# An antibody Fv against a peptidase A2 domain

A helix-borne glutamate, acidic and able to accept hydrogen bonds, marks this site on a bacterial peptidase A2 domain-containing protein. Strands and loops supply the rest of the surface.

Target sequence: MTKILYTIDRQSGVGMPLVDLKLSKGPKGLTVSALVDSGASLNILPMDVGLELGLVWEEQNYVIDLGGMLQGVQAYGVVLEAQIGDSPPTHLAFAWVNRPSSQIRTLLGQVNFFQEYDVYFYGSEQAFEIKPKSA

Starting Fv: VH: EVKLVESGGGLVKPGGSLKLSCAASGFIISSYTMSWVRQTADKRLEWVASIFEGGFKLYSGSVKGRFTISRDIARNILYLQMSSLRSEDTAMYYCARSEGFGLIFDHWGQGTLVTVSS VL: DVVVTQTPLSLPVSLGDQASISCRSSEVLVTSSGRSYIEWYLQKPGQSPKLLIYKVSNRYPGVPDRFSGSGSGTDFTLKISRVEAEDLGVYYCFDGFVPPGKFGGGTKLEIK

This is the structural model for those sequences.
Amino acid sequence: MTKILYTIDRQSGVGMPLVDLKLSKGPKGLTVSALVDSGASLNILPMDVGLELGLVWEEQNYVIDLGGMLQGVQAYGVVLEAQIGDSPPTHLAFAWVNRPSSQIRTLLGQVNFFQEYDVYFYGSEQAFEIKPKSA
Amino acid sequence: EVKLVESGGGLVKPGGSLKLSCAASGFIISSYTMSWVRQTADKRLEWVASIFEGGFKLYSGSVKGRFTISRDIARNILYLQMSSLRSEDTAMYYCARSEGFGLIFDHWGQGTLVTVSS
Amino acid sequence: DVVVTQTPLSLPVSLGDQASISCRSSEVLVTSSGRSYIEWYLQKPGQSPKLLIYKVSNRYPGVPDRFSGSGSGTDFTLKISRVEAEDLGVYYCFDGFVPPGKFGGGTKLEIK
């Protein structure tokens, strides 16, 4: 994978490792800007992003009880096809949370993004790189 | 030596409650994903709930709102608090460990039997 | 939910036979490496299940090399090259992705 430059957050001025993530479920798809966050325990999917992919909140079976800053937020485990850049598509699981994208970013965290990918951060270059594990 | 020992099973009436325990030794439970898996009389296996290293919990839809998985890290014990029990909850309940990623149950306890009957 | 279907339900064999057990998932779930999280377990009478194969084809330590797993997409197979008496019992496949699929219904390996 090619190095990806950090995106400068306008409010804080801090460079953030944002990546374009192509998500799909069946015939529906969209691209979101996802934060690569090694401090997050889970991949996170905002409510409205899941709705646009055709997910139905009332039909979900895998209940997640979140901890940390999201304790008490309703969430379900969902699986989406995900593609980063020109890499082959694969499946990632997300905690689909009862919060809109205006309040929470799509996150790529330990379960299960970092289980499937290695991430290299180059702070002096304000860049990062993502490679699938066990090529 | 990794060991998992379940306890707390028994006979309970529908609508009742029961708390299962799984005493772990040979490893620290907070460093692993810990799960409950149950087996009904017809020998079918069903995953029930997991608690992950980071502390988040995942439940089967069949038990949400009725069961709570938890752990006592200091005592190295995994729990399953069951409430509003139904006849379909009758099963042998196993405690299981997963290392790394995915639900790969590399160690299982001997199980504890829960019978829900009037 | 990912549904996992095992065939056959019962597999009568003679000792020394090759045995083959099929596991099919309702959805293709692909890791970054192109493989699924399919595990195989053996449960002998009166015992808890024991892990044989993880991530389709990896033998868990201590599992004899007569056990092999293979497959891709939705179709996965456990093979036993020469069945021994200690191999008798019920075999289960499981999609251990997170969130997980269901266990297969089991295949009883028994003497003909």

All structures here are predicted, and each outcome comes from a model's scoring of the interface, not from experiment. Numbering runs sequentially along each chain. Each variant is compared with the parent sequence, the best design up to that point.

Initially, VH CDR-H2 forms backbone hydrogen bonds with target V63 and D65, while VH CDR-H3 meets target Q115. VL CDR-L1 reaches target T90, H91 and E116, and VL CDR-L3 lies against target Y62 and V79.

## CDR-H2 and CDR-H3

What happens with VH G54R+G102Y? The variant scores above the starting design. The glycines only graze target S41 and Q115, respectively. In CDR-H2, VH R54 now hydrogen-bonds to target S41 and rests against Q110; in CDR-H3, VH Y102 hydrogen-bonds to target N112 and E116. Long side chains with polar tips plausibly bridge gaps that glycine leaves open, though neither change can be credited alone. Both enter the parent sequence.

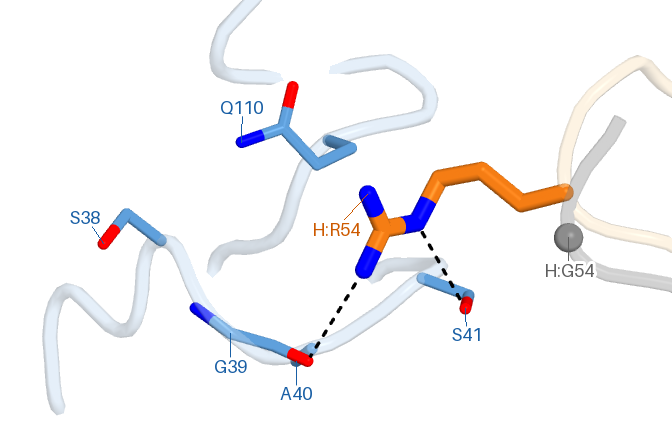
VH G54R is shown with the old residue in gray, the new in orange, and target residues, including S41 and Q110, in blue. Here and below, any dashes link polar atoms that lie close in one sampled model; only those that persist from model to model count as bonds in the text.

How does VH L58T compare? It scores about level with the parent sequence, which stays. Leucine lies against target Y62 and I64, whereas the shorter threonine only brushes V63 and I64. That packing appears dispensable here, perhaps offset by a new hydrogen bond from VH K64 to target Y76.

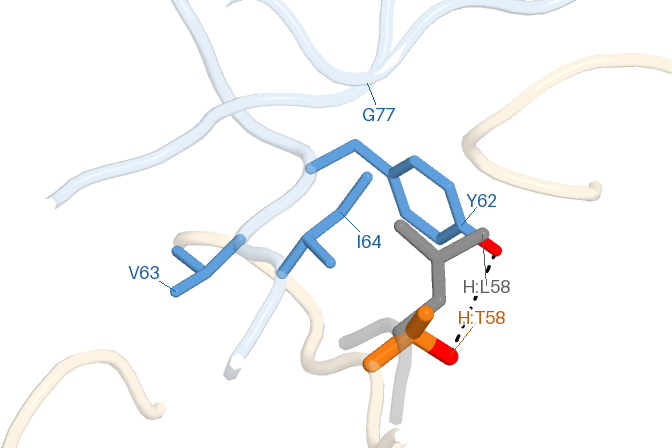
VH L58T beside target Y62, V63 and I64.

What does VH F101L do? It is computed to be unfavorable and is dropped. The phenylalanine contacts target A93, V111 and N112. Leucine keeps V111 and reaches Q115 but loses the others, suggesting that a short, branched side chain fills this space less well.

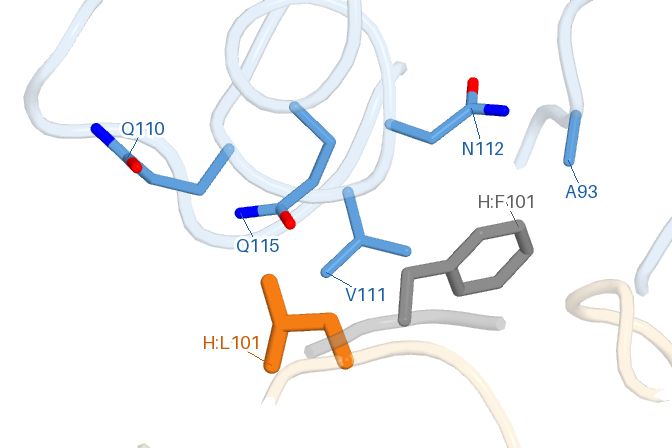
VH F101L near target A93, V111, N112 and Q115.

## CDR-L3 and the VH aromatics

What follows from VL P100A? The score is essentially unchanged, so proline remains. Its contact with target Y62 gives way to a hydrogen bond from the alanine backbone to the same residue. The ring seems unnecessary for engaging that tyrosine.

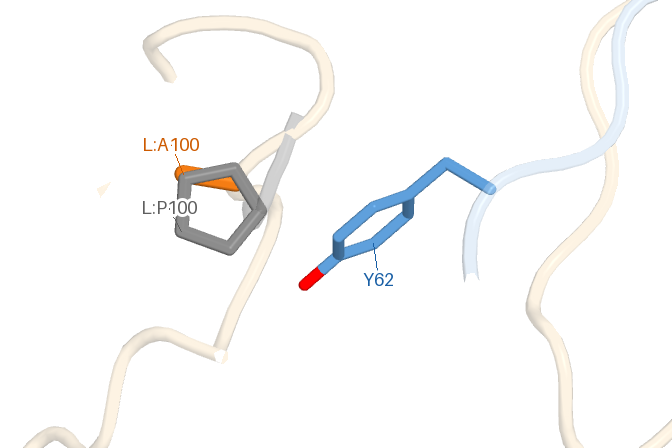
VL P100A next to target Y62.

How does VH F56L fare? It scores far below the parent sequence and is discarded. This CDR-H2 phenylalanine spans target L42 and V111, while leucine reaches only L42. VH R54 also loses packing against target S41. Leaving part of a hydrophobic patch uncovered may explain the cost.

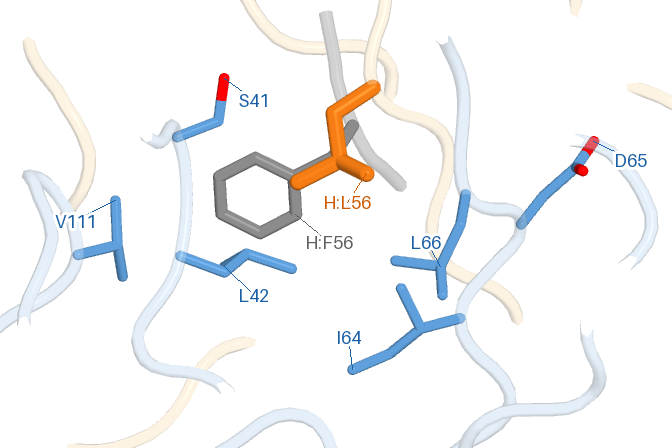
VH F56L with target S41, L42 and V111.

What about VH Y102H? This variant is greatly inferior by the score, so tyrosine stays. Histidine preserves the hydrogen bond to target E116, but neither the packing against it nor the bond to N112. The shorter ring probably cannot serve both partners. Farther off, VH W47 loses target Y62 and VL F97 loses target V79.

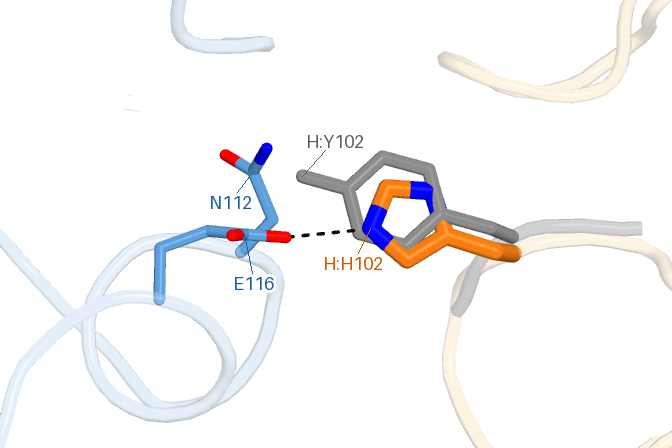
VH Y102H facing target N112 and E116.

Where does VL P99N land? It scores below the parent sequence and is set aside. Like proline, asparagine touches target Y62, G77 and V79, and it adds a backbone hydrogen bond to Y62. A polar amide may be poorly suited to this largely nonpolar strand surface. VL V28 also loses its backbone bond to target H91.

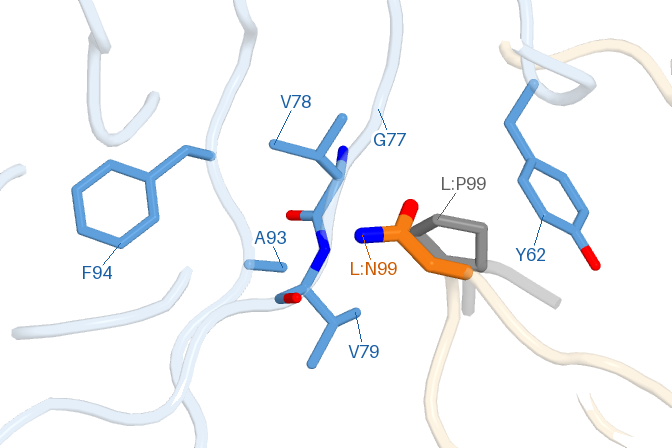
VL P99N against target Y62, G77 and V79.

What is the effect of VH Y102P? It is computed to be unfavorable and is not kept. Proline makes no lasting target contact, giving up tyrosine's bonds to target N112 and E116. Yet it costs less than histidine, so those bonds cannot be the whole explanation. A new backbone bond from VH F101 to target Q115 may soften the loss.

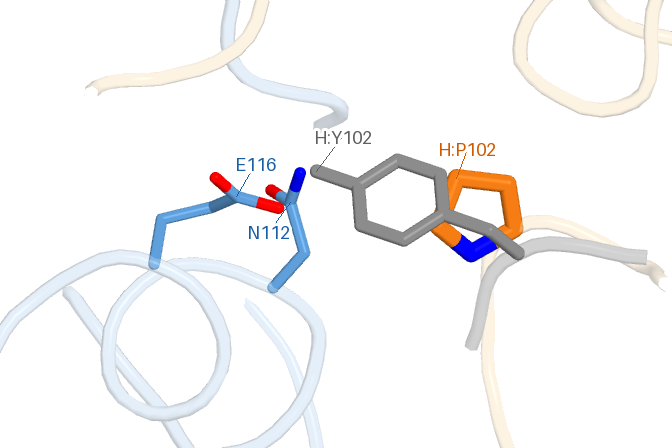
VH Y102P near target N112 and E116.

## CDR-L1 and CDR-H2

How does VL L29N turn out? It scores far below the parent sequence, which is retained. Leucine rests on target H91, while asparagine finds no stable partner. Nearby, VL S32 loses contact with target Y117, so the leucine may help seat the whole loop.

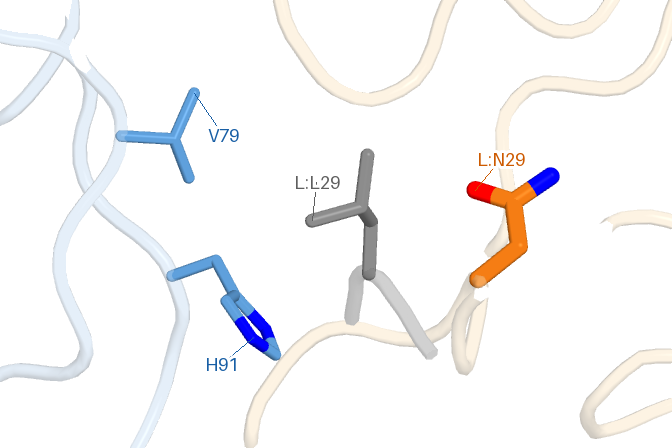
VL L29N beside target V79 and H91.

What comes of VH L58N? It is inferior by the score and goes no further. Leucine's packing with target Y62 and I64 fades to glancing contact. Threonine loses that packing too, without penalty, and both variants gain the bond from VH K64 to target Y76, so contacts do not separate them. Threonine's greater preference for strand conformations might.

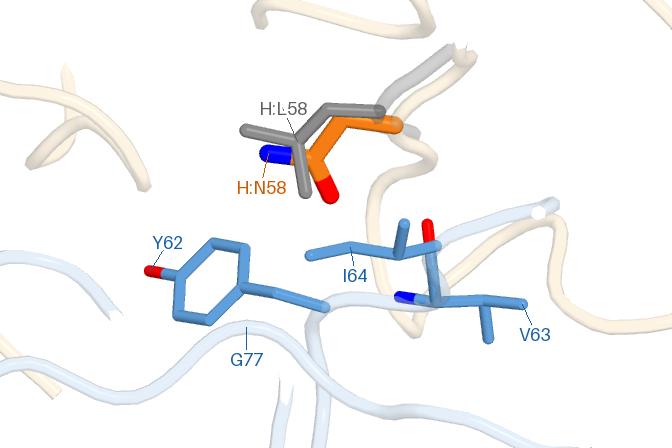
VH L58N alongside target Y62, V63 and I64.

What does VL S32A bring? It is computed to be favorable and joins the parent sequence. Alanine gives up serine's side-chain hydrogen bonds to target E116 and its contact with P132. It keeps the backbone bonds to target T90 and E116 and still nestles against E116 and Y117. No gained contact explains the result; possibly a methyl is cheaper to bury here than a hydroxyl.

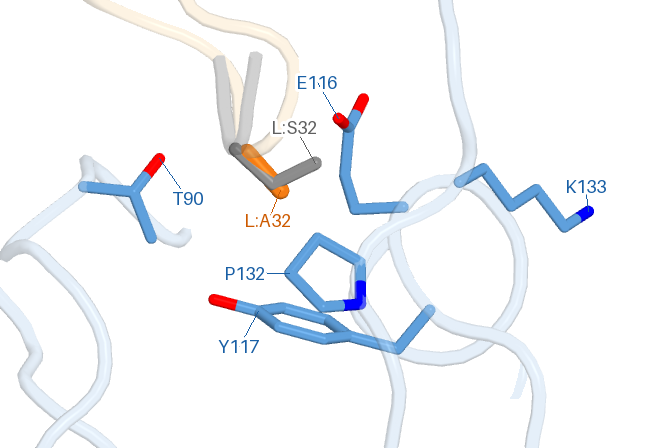
VL S32A among target T90, E116, Y117 and P132.

How is VH F56D received? It scores about the same as the parent sequence, so phenylalanine stays. Aspartate leaves target V111, touches L42 and L66, and hydrogen-bonds to S41 and the G67 backbone. Meanwhile, VH F52 takes up contact with target L42 and V111. New polar bonds and a substitute ring plausibly provide compensation that the leucine variant lacks.

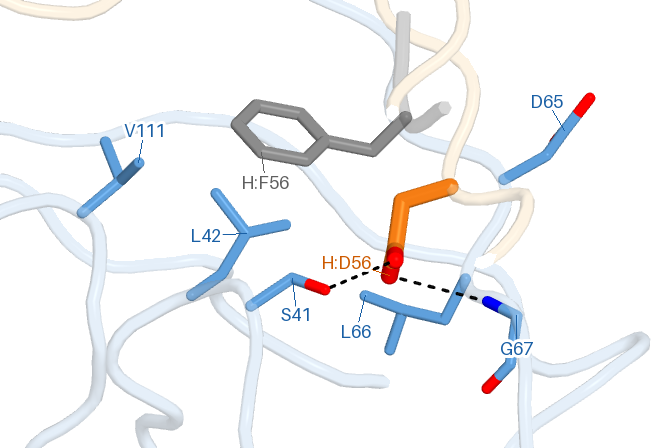
VH F56D with target S41, L42, L66 and G67.

And VH F56Y? It is computed to be unfavorable and is left out. Tyrosine contacts target L42 and V111 just as phenylalanine does, with no hydrogen bond to the target for its hydroxyl, while VH F101 loses target A93. The contacts explain little, but covering the patch appears insufficient in itself.

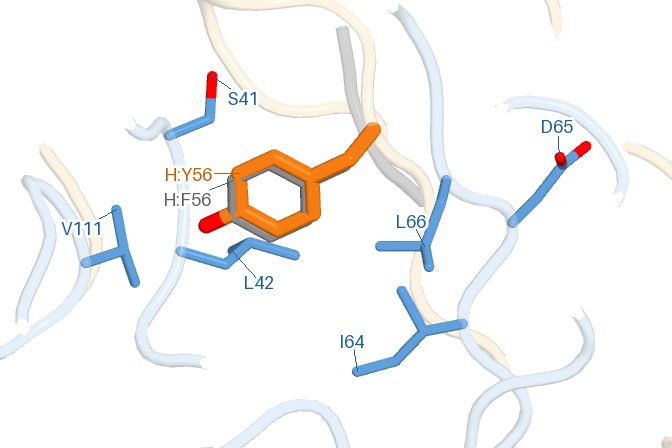
VH F56Y over target L42 and V111.

## The CDR3 loops and their neighbors

What results from VH F101M + VL T31L? The pair scores roughly even with the parent sequence, and neither change is adopted. Methionine keeps target V111 and trades A93 and N112 for Q115. VL L31 still touches target E116 but loses the backbone bond to T90, as do VL V30 and A32, while VL S33 gains one to target E116. Since leucine at VH 101 makes the same contacts as methionine yet scores lower, either methionine's flexibility or the VL change may matter.

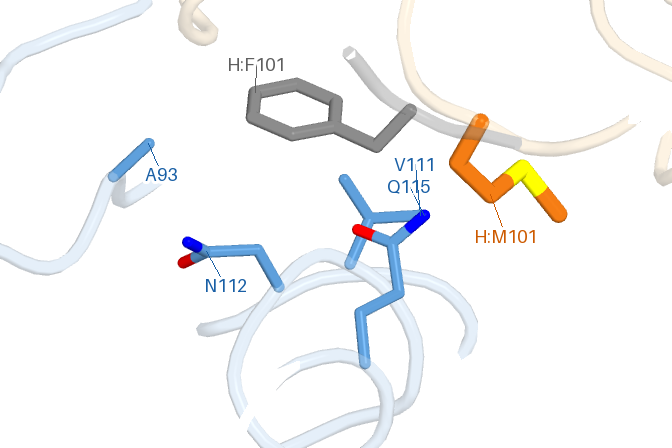
VH F101M near target A93, V111, N112 and Q115.

How does VL P99L perform? It is superior by the score and becomes part of the parent sequence. Leucine keeps proline's contacts with target Y62, G77 and V79 and extends to V78 and A93. Alongside the asparagine result, this suggests that the surface rewards nonpolar bulk. The gain comes despite losing a salt bridge between VH K57 and target D65.

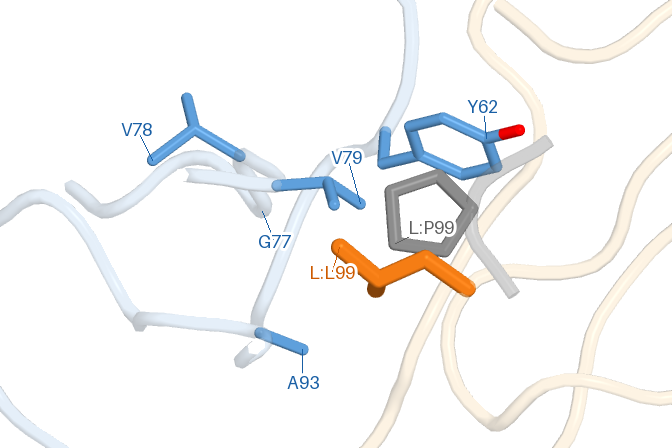
VL P99L against target Y62, G77, V78, V79 and A93.

What happens with VH F56R? The variant scores far below the parent sequence and is abandoned. Phenylalanine now touches target S41, L42 and V111, but with arginine the model cannot place the complex reliably, so no new contacts can be read. A long cationic side chain may fit badly on this patch, close to VH R54.

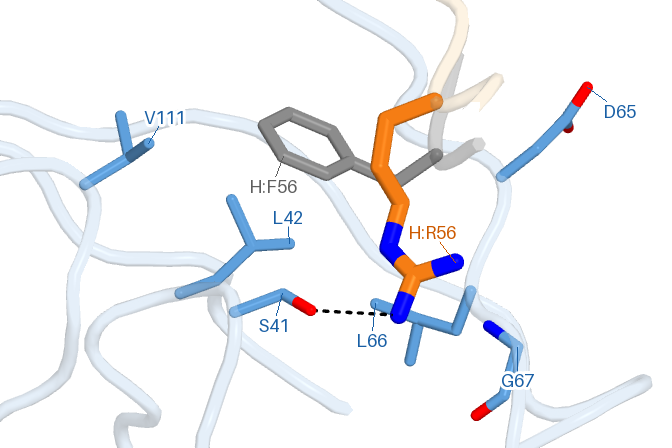
VH F56R near target S41, L42 and V111.

What does VL Y37L do? It is computed to be strongly unfavorable, and tyrosine is kept. This CDR-L1 tyrosine only skims target E116, and leucine has no persistent target contact. So small a direct loss hardly explains the outcome. The ring may support its neighbors, since VL T31 loses its hydrogen bond to target E116 and VH Y102 shifts off target Q115.

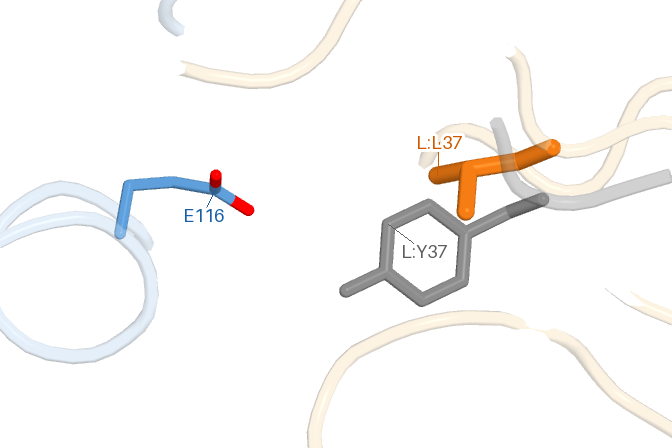
VL Y37L near target E116.

## The assembled interface

The best design carries VH G54R+G102Y and VL S32A+P99L. It scores far above the starting design, and its interface is predicted with confidence.

Final Fv: VH: EVKLVESGGGLVKPGGSLKLSCAASGFIISSYTMSWVRQTADKRLEWVASIFERGFKLYSGSVKGRFTISRDIARNILYLQMSSLRSEDTAMYYCARSEGFYLIFDHWGQGTLVTVSS VL: DVVVTQTPLSLPVSLGDQASISCRSSEVLVTASGRSYIEWYLQKPGQSPKLLIYKVSNRYPGVPDRFSGSGSGTDFTLKISRVEAEDLGVYYCFDGFVLPGKFGGGTKLEIK

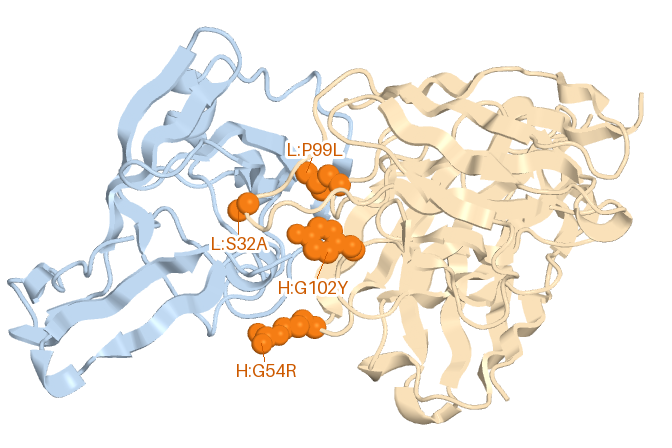
The final complex, with the target in pale blue, the Fv in pale orange, and side chains that differ from the start as orange spheres.

## What this target wants

Around target N112 and E116, the predictions favor a long aromatic with a hydrogen-bonding tip: tyrosine at VH 102, accompanied by arginine at VH 54 near target S41. Over target Y62, V79 and A93, they favor nonpolar bulk, with leucine at VL 99. Beside target T90 and Y117, alanine suits VL 32, where the backbone supplies the hydrogen bonds.

Target L42 and V111 are well served by phenylalanine at VH 56, although aspartate scores similarly through different contacts. Phenylalanine also suits VH 101. Backbone pairing of VH K57 and Y59 with target D65 and V63 is present in both the starting and final models, and VL L29 and Y37 appear worth preserving despite little direct contact in the final one.

There is latitude for threonine at VH 58 and alanine at VL 100. The predictions disfavor leucine, tyrosine or arginine at VH 56, leucine at VH 101 or VL 37, histidine or proline at VH 102, and asparagine at VH 58, VL 29 or VL 99.